A nanobody against the acetylase RimI

The target is ribosomal protein S18 acetylase RimI from Xanthomonadales: MVRYRLANEGDIPQMTAIRLGVRENRLSDPGWLTRAKWIDALSTSGNAATWVAERAGEVVGFATGRIAEADIWALFVDPRHEGQGIGRGLLARVATWMFGAGVGEIRLGTAEGTRADRFYRRNGWKRGERTDKGEVVYRLQCKVSPPAGSGPGQPTPEPGI

The starting binder is a nanobody: QVQLQESGGGLVQAGGSLRLSCAASGSISRFELVGWYRQAPGKEREFVAGIFRDGTTFYADSVKGRFTISRDNDTVYLQMNSLKPEDTAVYYCAAYGPLSPGSSEQERYWGQGTQVTVSS

The site joins a helical face of the target, including Ala92, Arg93, Thr96, Trp97, Phe99 and Gly100, to the neighbouring Trp51 and the strand from Leu140 to Val144. The binder's CDR2 lies near target Trp51, while its CDR3 crosses the helix and pairs with the strand through backbone hydrogen bonds. Numbering is sequential along each chain, not by an antibody scheme.

All structures and binding outcomes here are computed predictions, and none comes from an assay. Each step alters the incumbent, the best design so far. Substituted residues always belong to the binder, and the residues they touch to the target.

1. Tryptophan goes in place of Phe52, a CDR2 residue resting against target Trp51, Arg93 and Thr96. This binder is predicted to underperform the incumbent by a wide margin. No reliable complex emerges, possibly because the larger indole cannot fit between helix and strand.

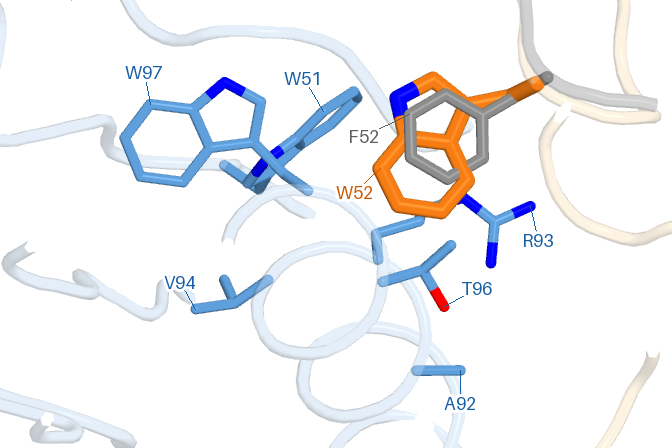
Tryptophan in place of Phe52, overlaid on the earlier pose near target Trp51, Arg93 and Thr96, with the old side chain gray, the new one orange and target residues blue. These views use one predicted model apiece and draw its polar contacts as dashes; the text counts only contacts that most of the models share.

2. Asparagine goes in place of Ser103, which sits in CDR3 and grazes target Asn123, Gly124 and Leu140. Applied to the incumbent, it disfavors predicted binding. The binder's placement becomes uncertain. Such light contacts explain little, though the longer amide may suit this spot less than a compact hydroxyl.

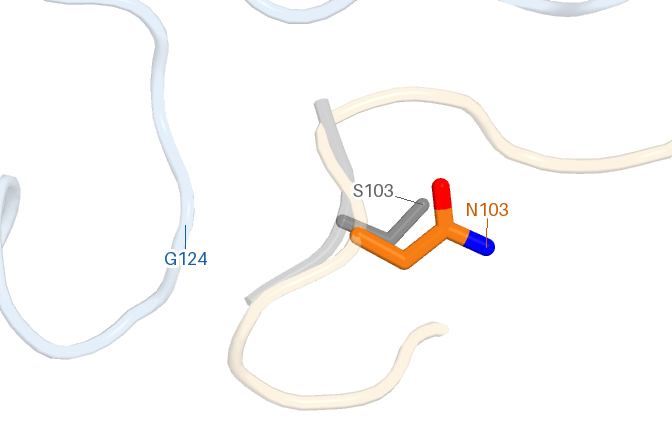
Asparagine in place of Ser103, beside target Gly124.

3. Tyrosine goes in place of Gln106. This CDR3 glutamine hydrogen-bonds to target Thr96, lies against Phe99 and pairs its backbone with Gln141 and Lys143. The predicted consequence for complex formation is a large loss. No dependable pose remains. A rigid ring probably cannot reproduce the amide's bond to the helix, and its bulk may upset the strand pairing.

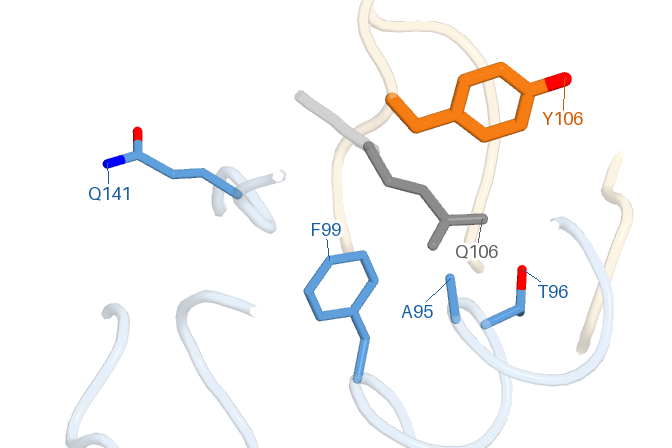
Tyrosine in place of Gln106, overlaid on the earlier pose near target Thr96, Phe99 and Gln141.

4. CDR3 takes valine in place of Leu99, alanine in place of Gly102 and valine in place of Glu107. The leucine contacts target Ala92 and Leu140, the glycine skims Asn123 and Gly124, and the glutamate hydrogen-bonds to Ser145. With these substitutions, the modelled interaction is severely undermined. Docking is unresolved. Shorter hydrophobic reach, a stiffer loop or the lost hydrogen bond could each contribute.

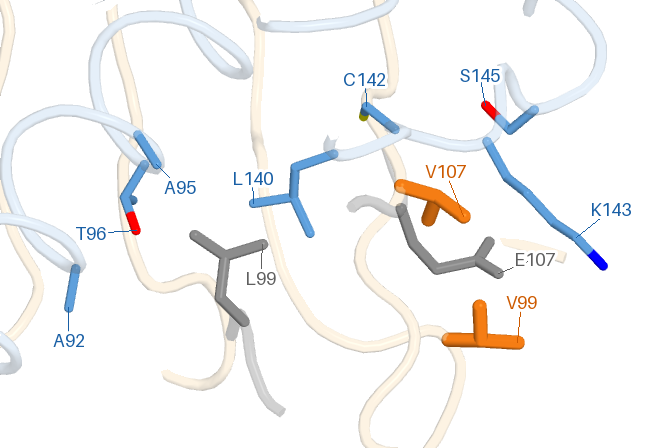
Valine in place of both Leu99 and Glu107, with target Ala92, Leu140 and Ser145.

5. CDR3 takes phenylalanine in place of Tyr96, proline in place of Ser104 and lysine in place of Arg108. The tyrosine touches target Thr96, Phe99, Gly100 and Cys142, and the serine makes backbone bonds to Gly124 and Gln141. The arginine touches Cys142, pairs its backbone with Lys143 and Ser145, and forms a salt bridge with Glu158. Toward the target, this variant is a better predicted binder and becomes the incumbent. Binder Phe96 keeps the helix contacts but leaves Cys142. Pro104 meets target Lys126, keeping the bond to Gln141 but not Gly124. Lys108 retains the strand contacts, adds target Val144 and gives up the salt bridge. A less polar ring and a more rigid loop may help, but the credit cannot be divided.

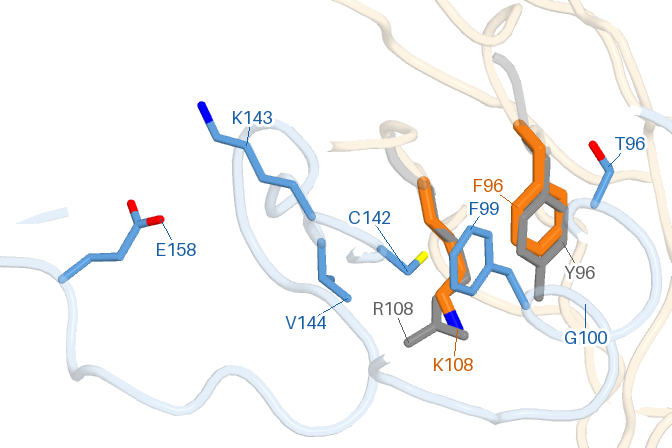
Phenylalanine in place of Tyr96 and lysine in place of Arg108, with target Phe99, Cys142, Val144 and Glu158.

6. Threonine goes in place of Glu32, serine in place of Leu33 and isoleucine in place of Phe58. The first two, in CDR1, lean on target Thr96, and the third, in CDR2, on Trp97. All told, the variant is predicted to bind much more weakly. It finds no settled position, perhaps because smaller side chains leave the helix poorly covered.

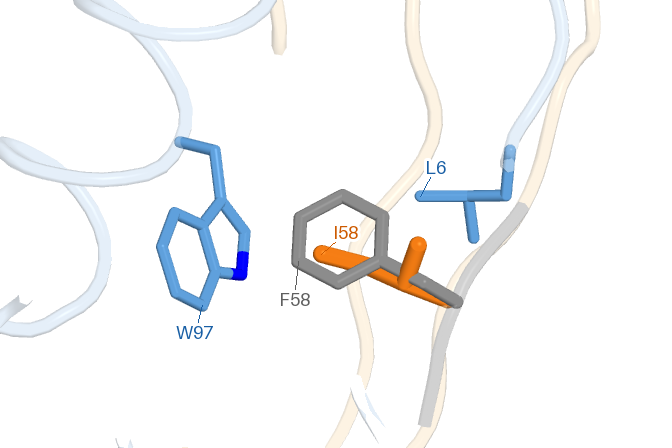
Isoleucine in place of Phe58, overlaid on the earlier pose near target Leu6 and Trp97.

7. Proline goes in place of Phe58, the aromatic partner of target Trp97. This binder falls far short of the incumbent in the prediction. Its pose is uncertain. Proline removes both the aromatic ring and a backbone hydrogen-bond donor, so lost contact and a distorted binder strand are both plausible causes.

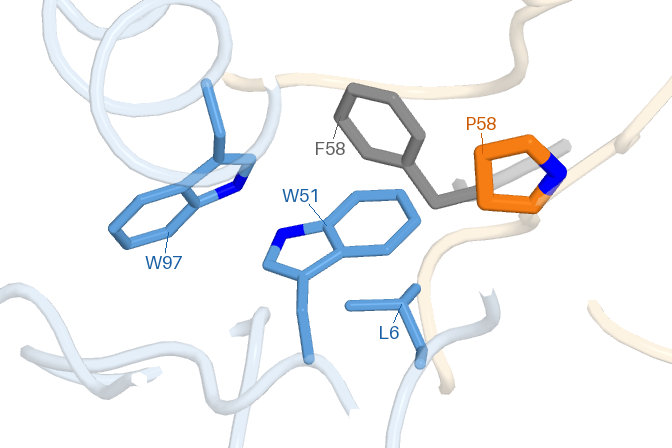
Proline in place of Phe58, with target Leu6, Trp51 and Trp97.

8. Threonine goes in place of Ser103, now in light contact with target Gly124 and Leu140. Applied to the incumbent, it favors predicted binding and is carried forward. Thr103 brushes the same residues, while binder Pro101 loses a backbone bond to target Gly124. The contacts do not explain the gain. Threonine may steady the loop by adding a branch while keeping the hydroxyl.

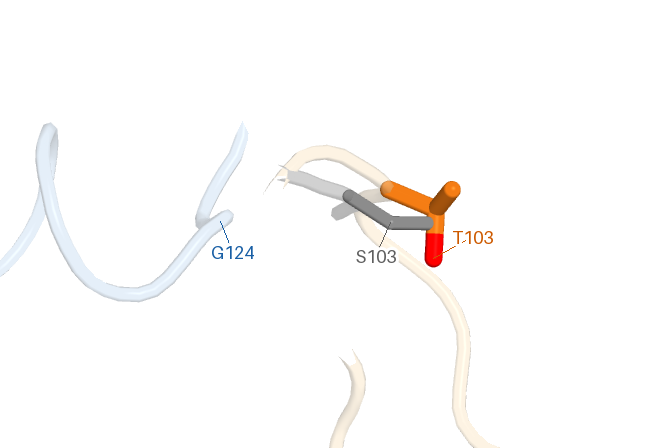
Threonine in place of Ser103, beside target Gly124.

9. Methionine goes in place of Thr103, which brushes target Gly124 and Leu140. The computed effect on complex formation is a heavy loss. No trustworthy arrangement appears. Taken with the asparagine result, this suggests that the position prefers a short side chain bearing a hydroxyl.

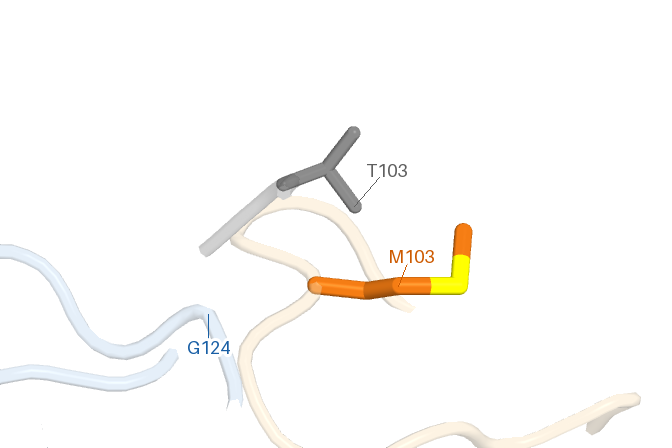
Methionine in place of Thr103, overlaid on the earlier pose beside target Gly124.

10. Valine goes in place of Leu33, glutamine in place of Phe58 and asparagine in place of Ser100. The old residues touch target Thr96, Trp97 and, faintly, Gly124, respectively. Owing to these substitutions, the predicted interaction is greatly undermined. The complex is poorly defined. Reduced nonpolar contact with the helix is a plausible cause, though no substitution is isolated.

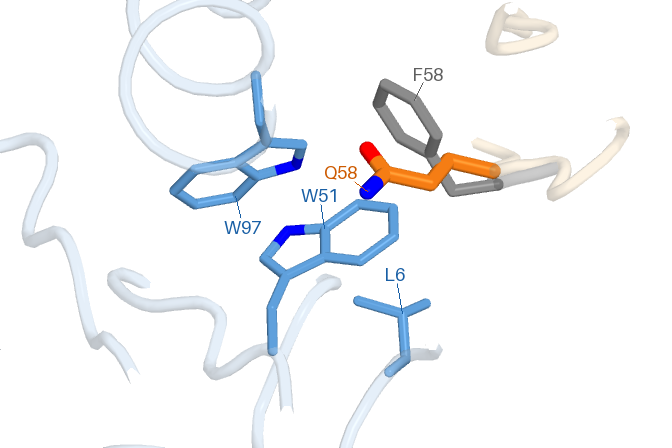
Glutamine in place of Phe58, overlaid on the earlier pose near target Leu6, Trp51 and Trp97.

11. Serine goes in place of Phe52, leucine in place of Glu107 and phenylalanine in place of Lys108. The ring nestles among target Trp51, Arg93, Thr96 and Trp97, the glutamate bonds to Ser145, and the lysine runs along Cys142 to Ser145. Toward the target, this variant is a far worse predicted binder. It has no dependable pose, perhaps because the helix and strand contacts are disturbed together.

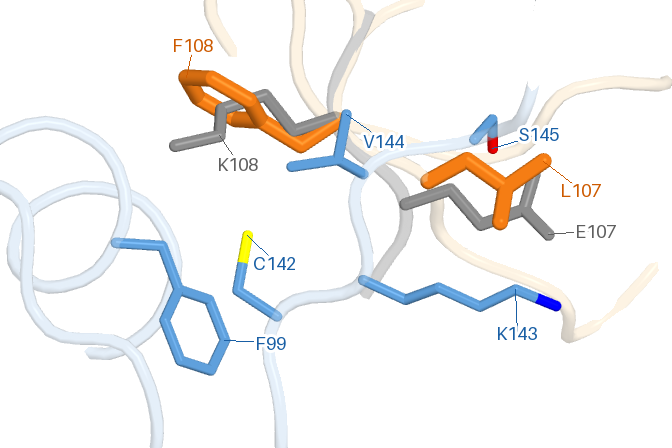
Leucine in place of Glu107 and phenylalanine in place of Lys108, overlaid on the earlier pose along target Cys142 to Ser145.

12. Tyrosine goes in place of Leu33, leucine in place of Phe52 and leucine in place of Thr56. Leu33 meets target Thr96, Phe52 sits between Trp51 and the helix, and Thr56 touches Leu6 and Trp51. Altogether, predicted binding is much weaker. The binder cannot be placed reliably. All the new side chains offer hydrophobic surface, so shape may matter more here than hydrophobicity alone.

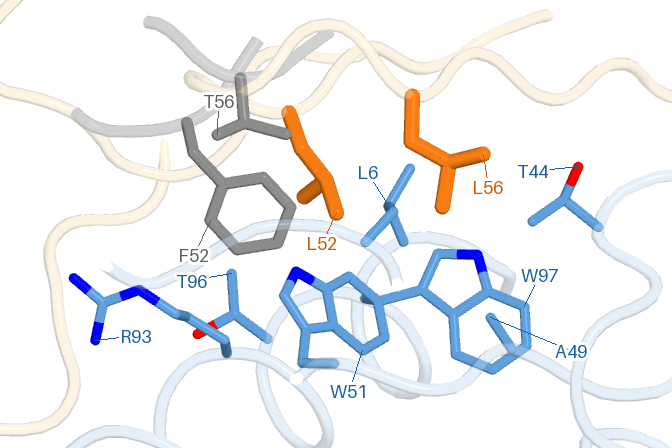
Leucine in place of both Phe52 and Thr56, with target Leu6, Trp51, Thr96 and Trp97.

13. Proline goes in place of Gly97, a CDR3 residue with no persistent target contact. This binder is predicted to outbind the incumbent by a wide margin, and succeeds it. Pro97 also makes no lasting contact, but the interface shifts. Binder Phe47 gains target Ala101, and binder Gln106 gains Cys142. Binder Glu32 and Phe96 leave target Thr96, and Pro104 loses its backbone bond to Gln141. The benefit is probably indirect, with proline holding the base of the loop in a shape that suits the site.

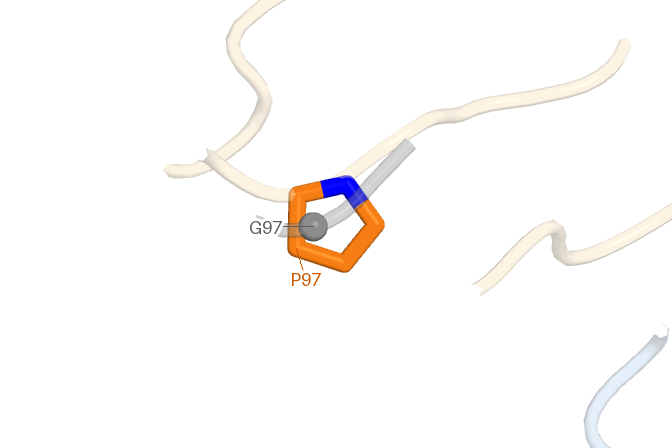
Proline in place of Gly97, with no target residue near enough to be drawn.

14. Tryptophan again goes in place of Phe52, which now contacts target Trp51, Thr96 and Trp97. Applied to the new incumbent, it strongly disfavors predicted binding. The pose is uncertain, as in step 1, suggesting that the shifted interface still lacks room for an indole.

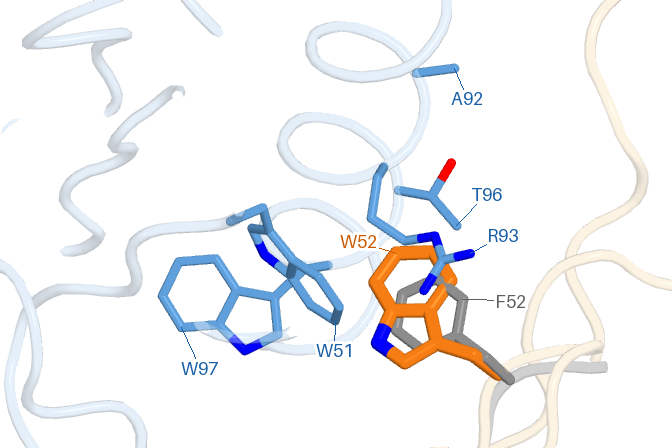
Tryptophan in place of Phe52, overlaid on the earlier pose near target Trp51, Thr96 and Trp97.

15. CDR2 takes tryptophan in place of Phe52, asparagine in place of Asp54 and serine in place of Thr56. The ring touches target Trp51, Thr96 and Trp97, the aspartate forms a salt bridge with Arg93, and the threonine meets Leu6 and Trp51. The predicted result for the complex is a large loss. No clear docking emerges. Tryptophan alone does comparable harm, so the cost of removing the charge remains unknown.

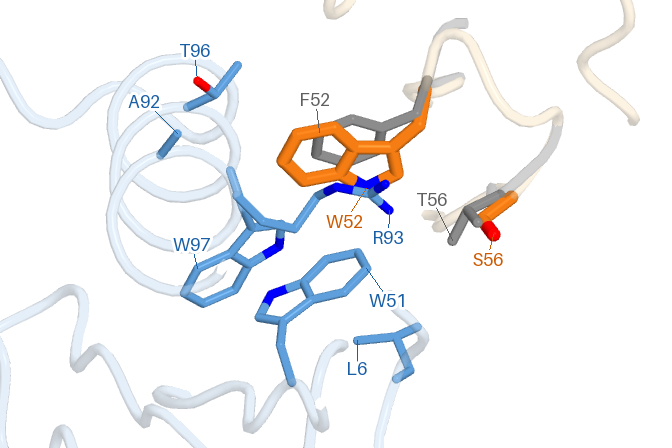
Tryptophan in place of Phe52 and serine in place of Thr56, overlaid on the earlier pose near target Leu6, Trp51 and Arg93.

16. Tryptophan goes in place of Lys108, which lies against target Cys142 and pairs its backbone with Lys143 and Ser145. Due to this substitution, the modelled interaction is badly undermined. The placement is unreliable. Arginine and lysine both support the pairing, so the position seems to want a flexible, positively charged side chain rather than a broad ring.

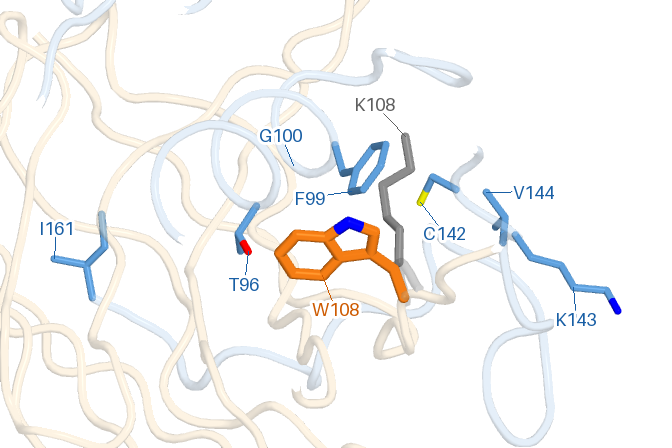
Tryptophan in place of Lys108, with target Phe99, Cys142, Lys143 and Val144.

17. Valine goes in place of Leu33, leucine in place of Phe96 and phenylalanine in place of Leu99. The old residues contact, in turn, target Thr96, target Phe99 and Gly100, and target Ala92 and Leu140. Toward the target, the variant is expected to be a much poorer binder. No convincing complex forms. Although each position stays nonpolar, the new shapes may leave gaps or cause crowding.

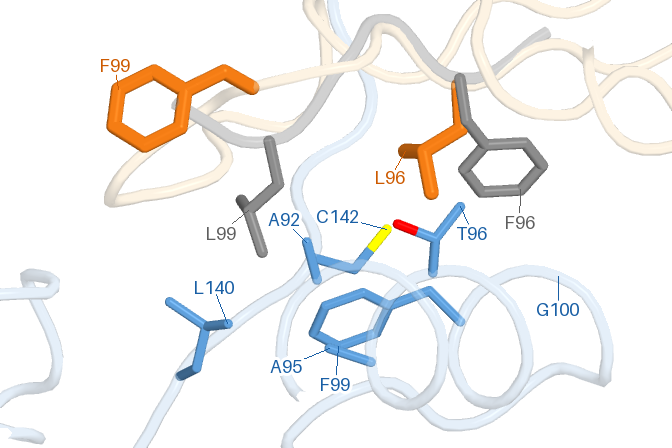
Leucine in place of Phe96 and phenylalanine in place of Leu99, overlaid on the earlier pose near target Ala92, Phe99 and Leu140.

18. Glutamate goes in place of Asp54, serine in place of Gly102 and tryptophan in place of Lys108. The aspartate pairs with target Arg93, the glycine skirts Arg122 to Gly124, and the lysine follows Cys142, Lys143 and Ser145. All told, the variant is predicted to bind far more weakly. Its pose is unresolved. The tryptophan could account for this alone, as step 16 shows, so the other substitutions cannot be judged.

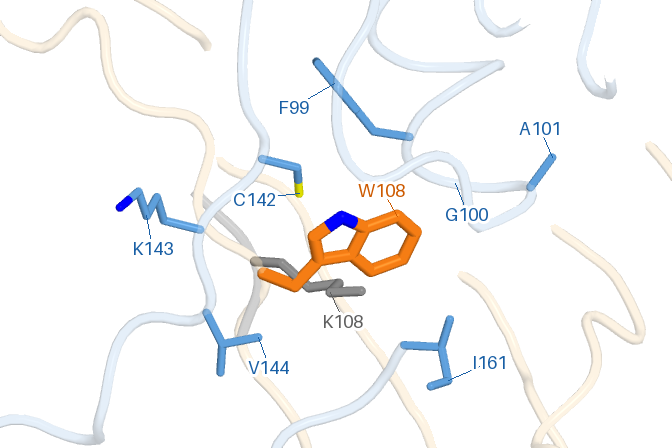
Tryptophan in place of Lys108, overlaid on the earlier pose near target Cys142, Lys143 and Val144.

The best design is that of step 13, with a confidently modelled interface and far better predicted binding than the start. It carries Phe96, Pro97, Thr103, Pro104 and Lys108, all in CDR3.

Its sequence is: QVQLQESGGGLVQAGGSLRLSCAASGSISRFELVGWYRQAPGKEREFVAGIFRDGTTFYADSVKGRFTISRDNDTVYLQMNSLKPEDTAVYYCAAFPPLSPGTPEQEKYWGQGTQVTVSS

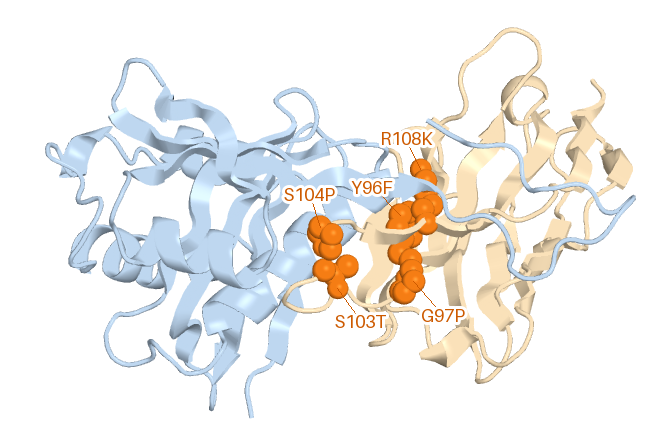
The final complex, with the target pale blue, the binder pale orange and side chains that differ from the start as orange spheres.

For this target, the predictions favor a binder that covers the helix while pairing with the strand from Gln141 onward. They favor phenylalanine at binder positions 52 and 58, against target Trp51 and Trp97, and glutamine at 106, bonding to target Thr96 while its backbone joins the strand. A flexible basic residue at binder position 108 suits the rest of that pairing. Binder Leu33, Phe96 and Leu99 supply nonpolar contact and Asp54 answers target Arg93, though these are varied only in combination.

Within CDR3, the predictions favor threonine at 103 and proline at 97, which probably act through loop shape. They disfavor tryptophan at binder positions 52 and 108, tyrosine at 106, proline at 58, and side chains longer than threonine at 103.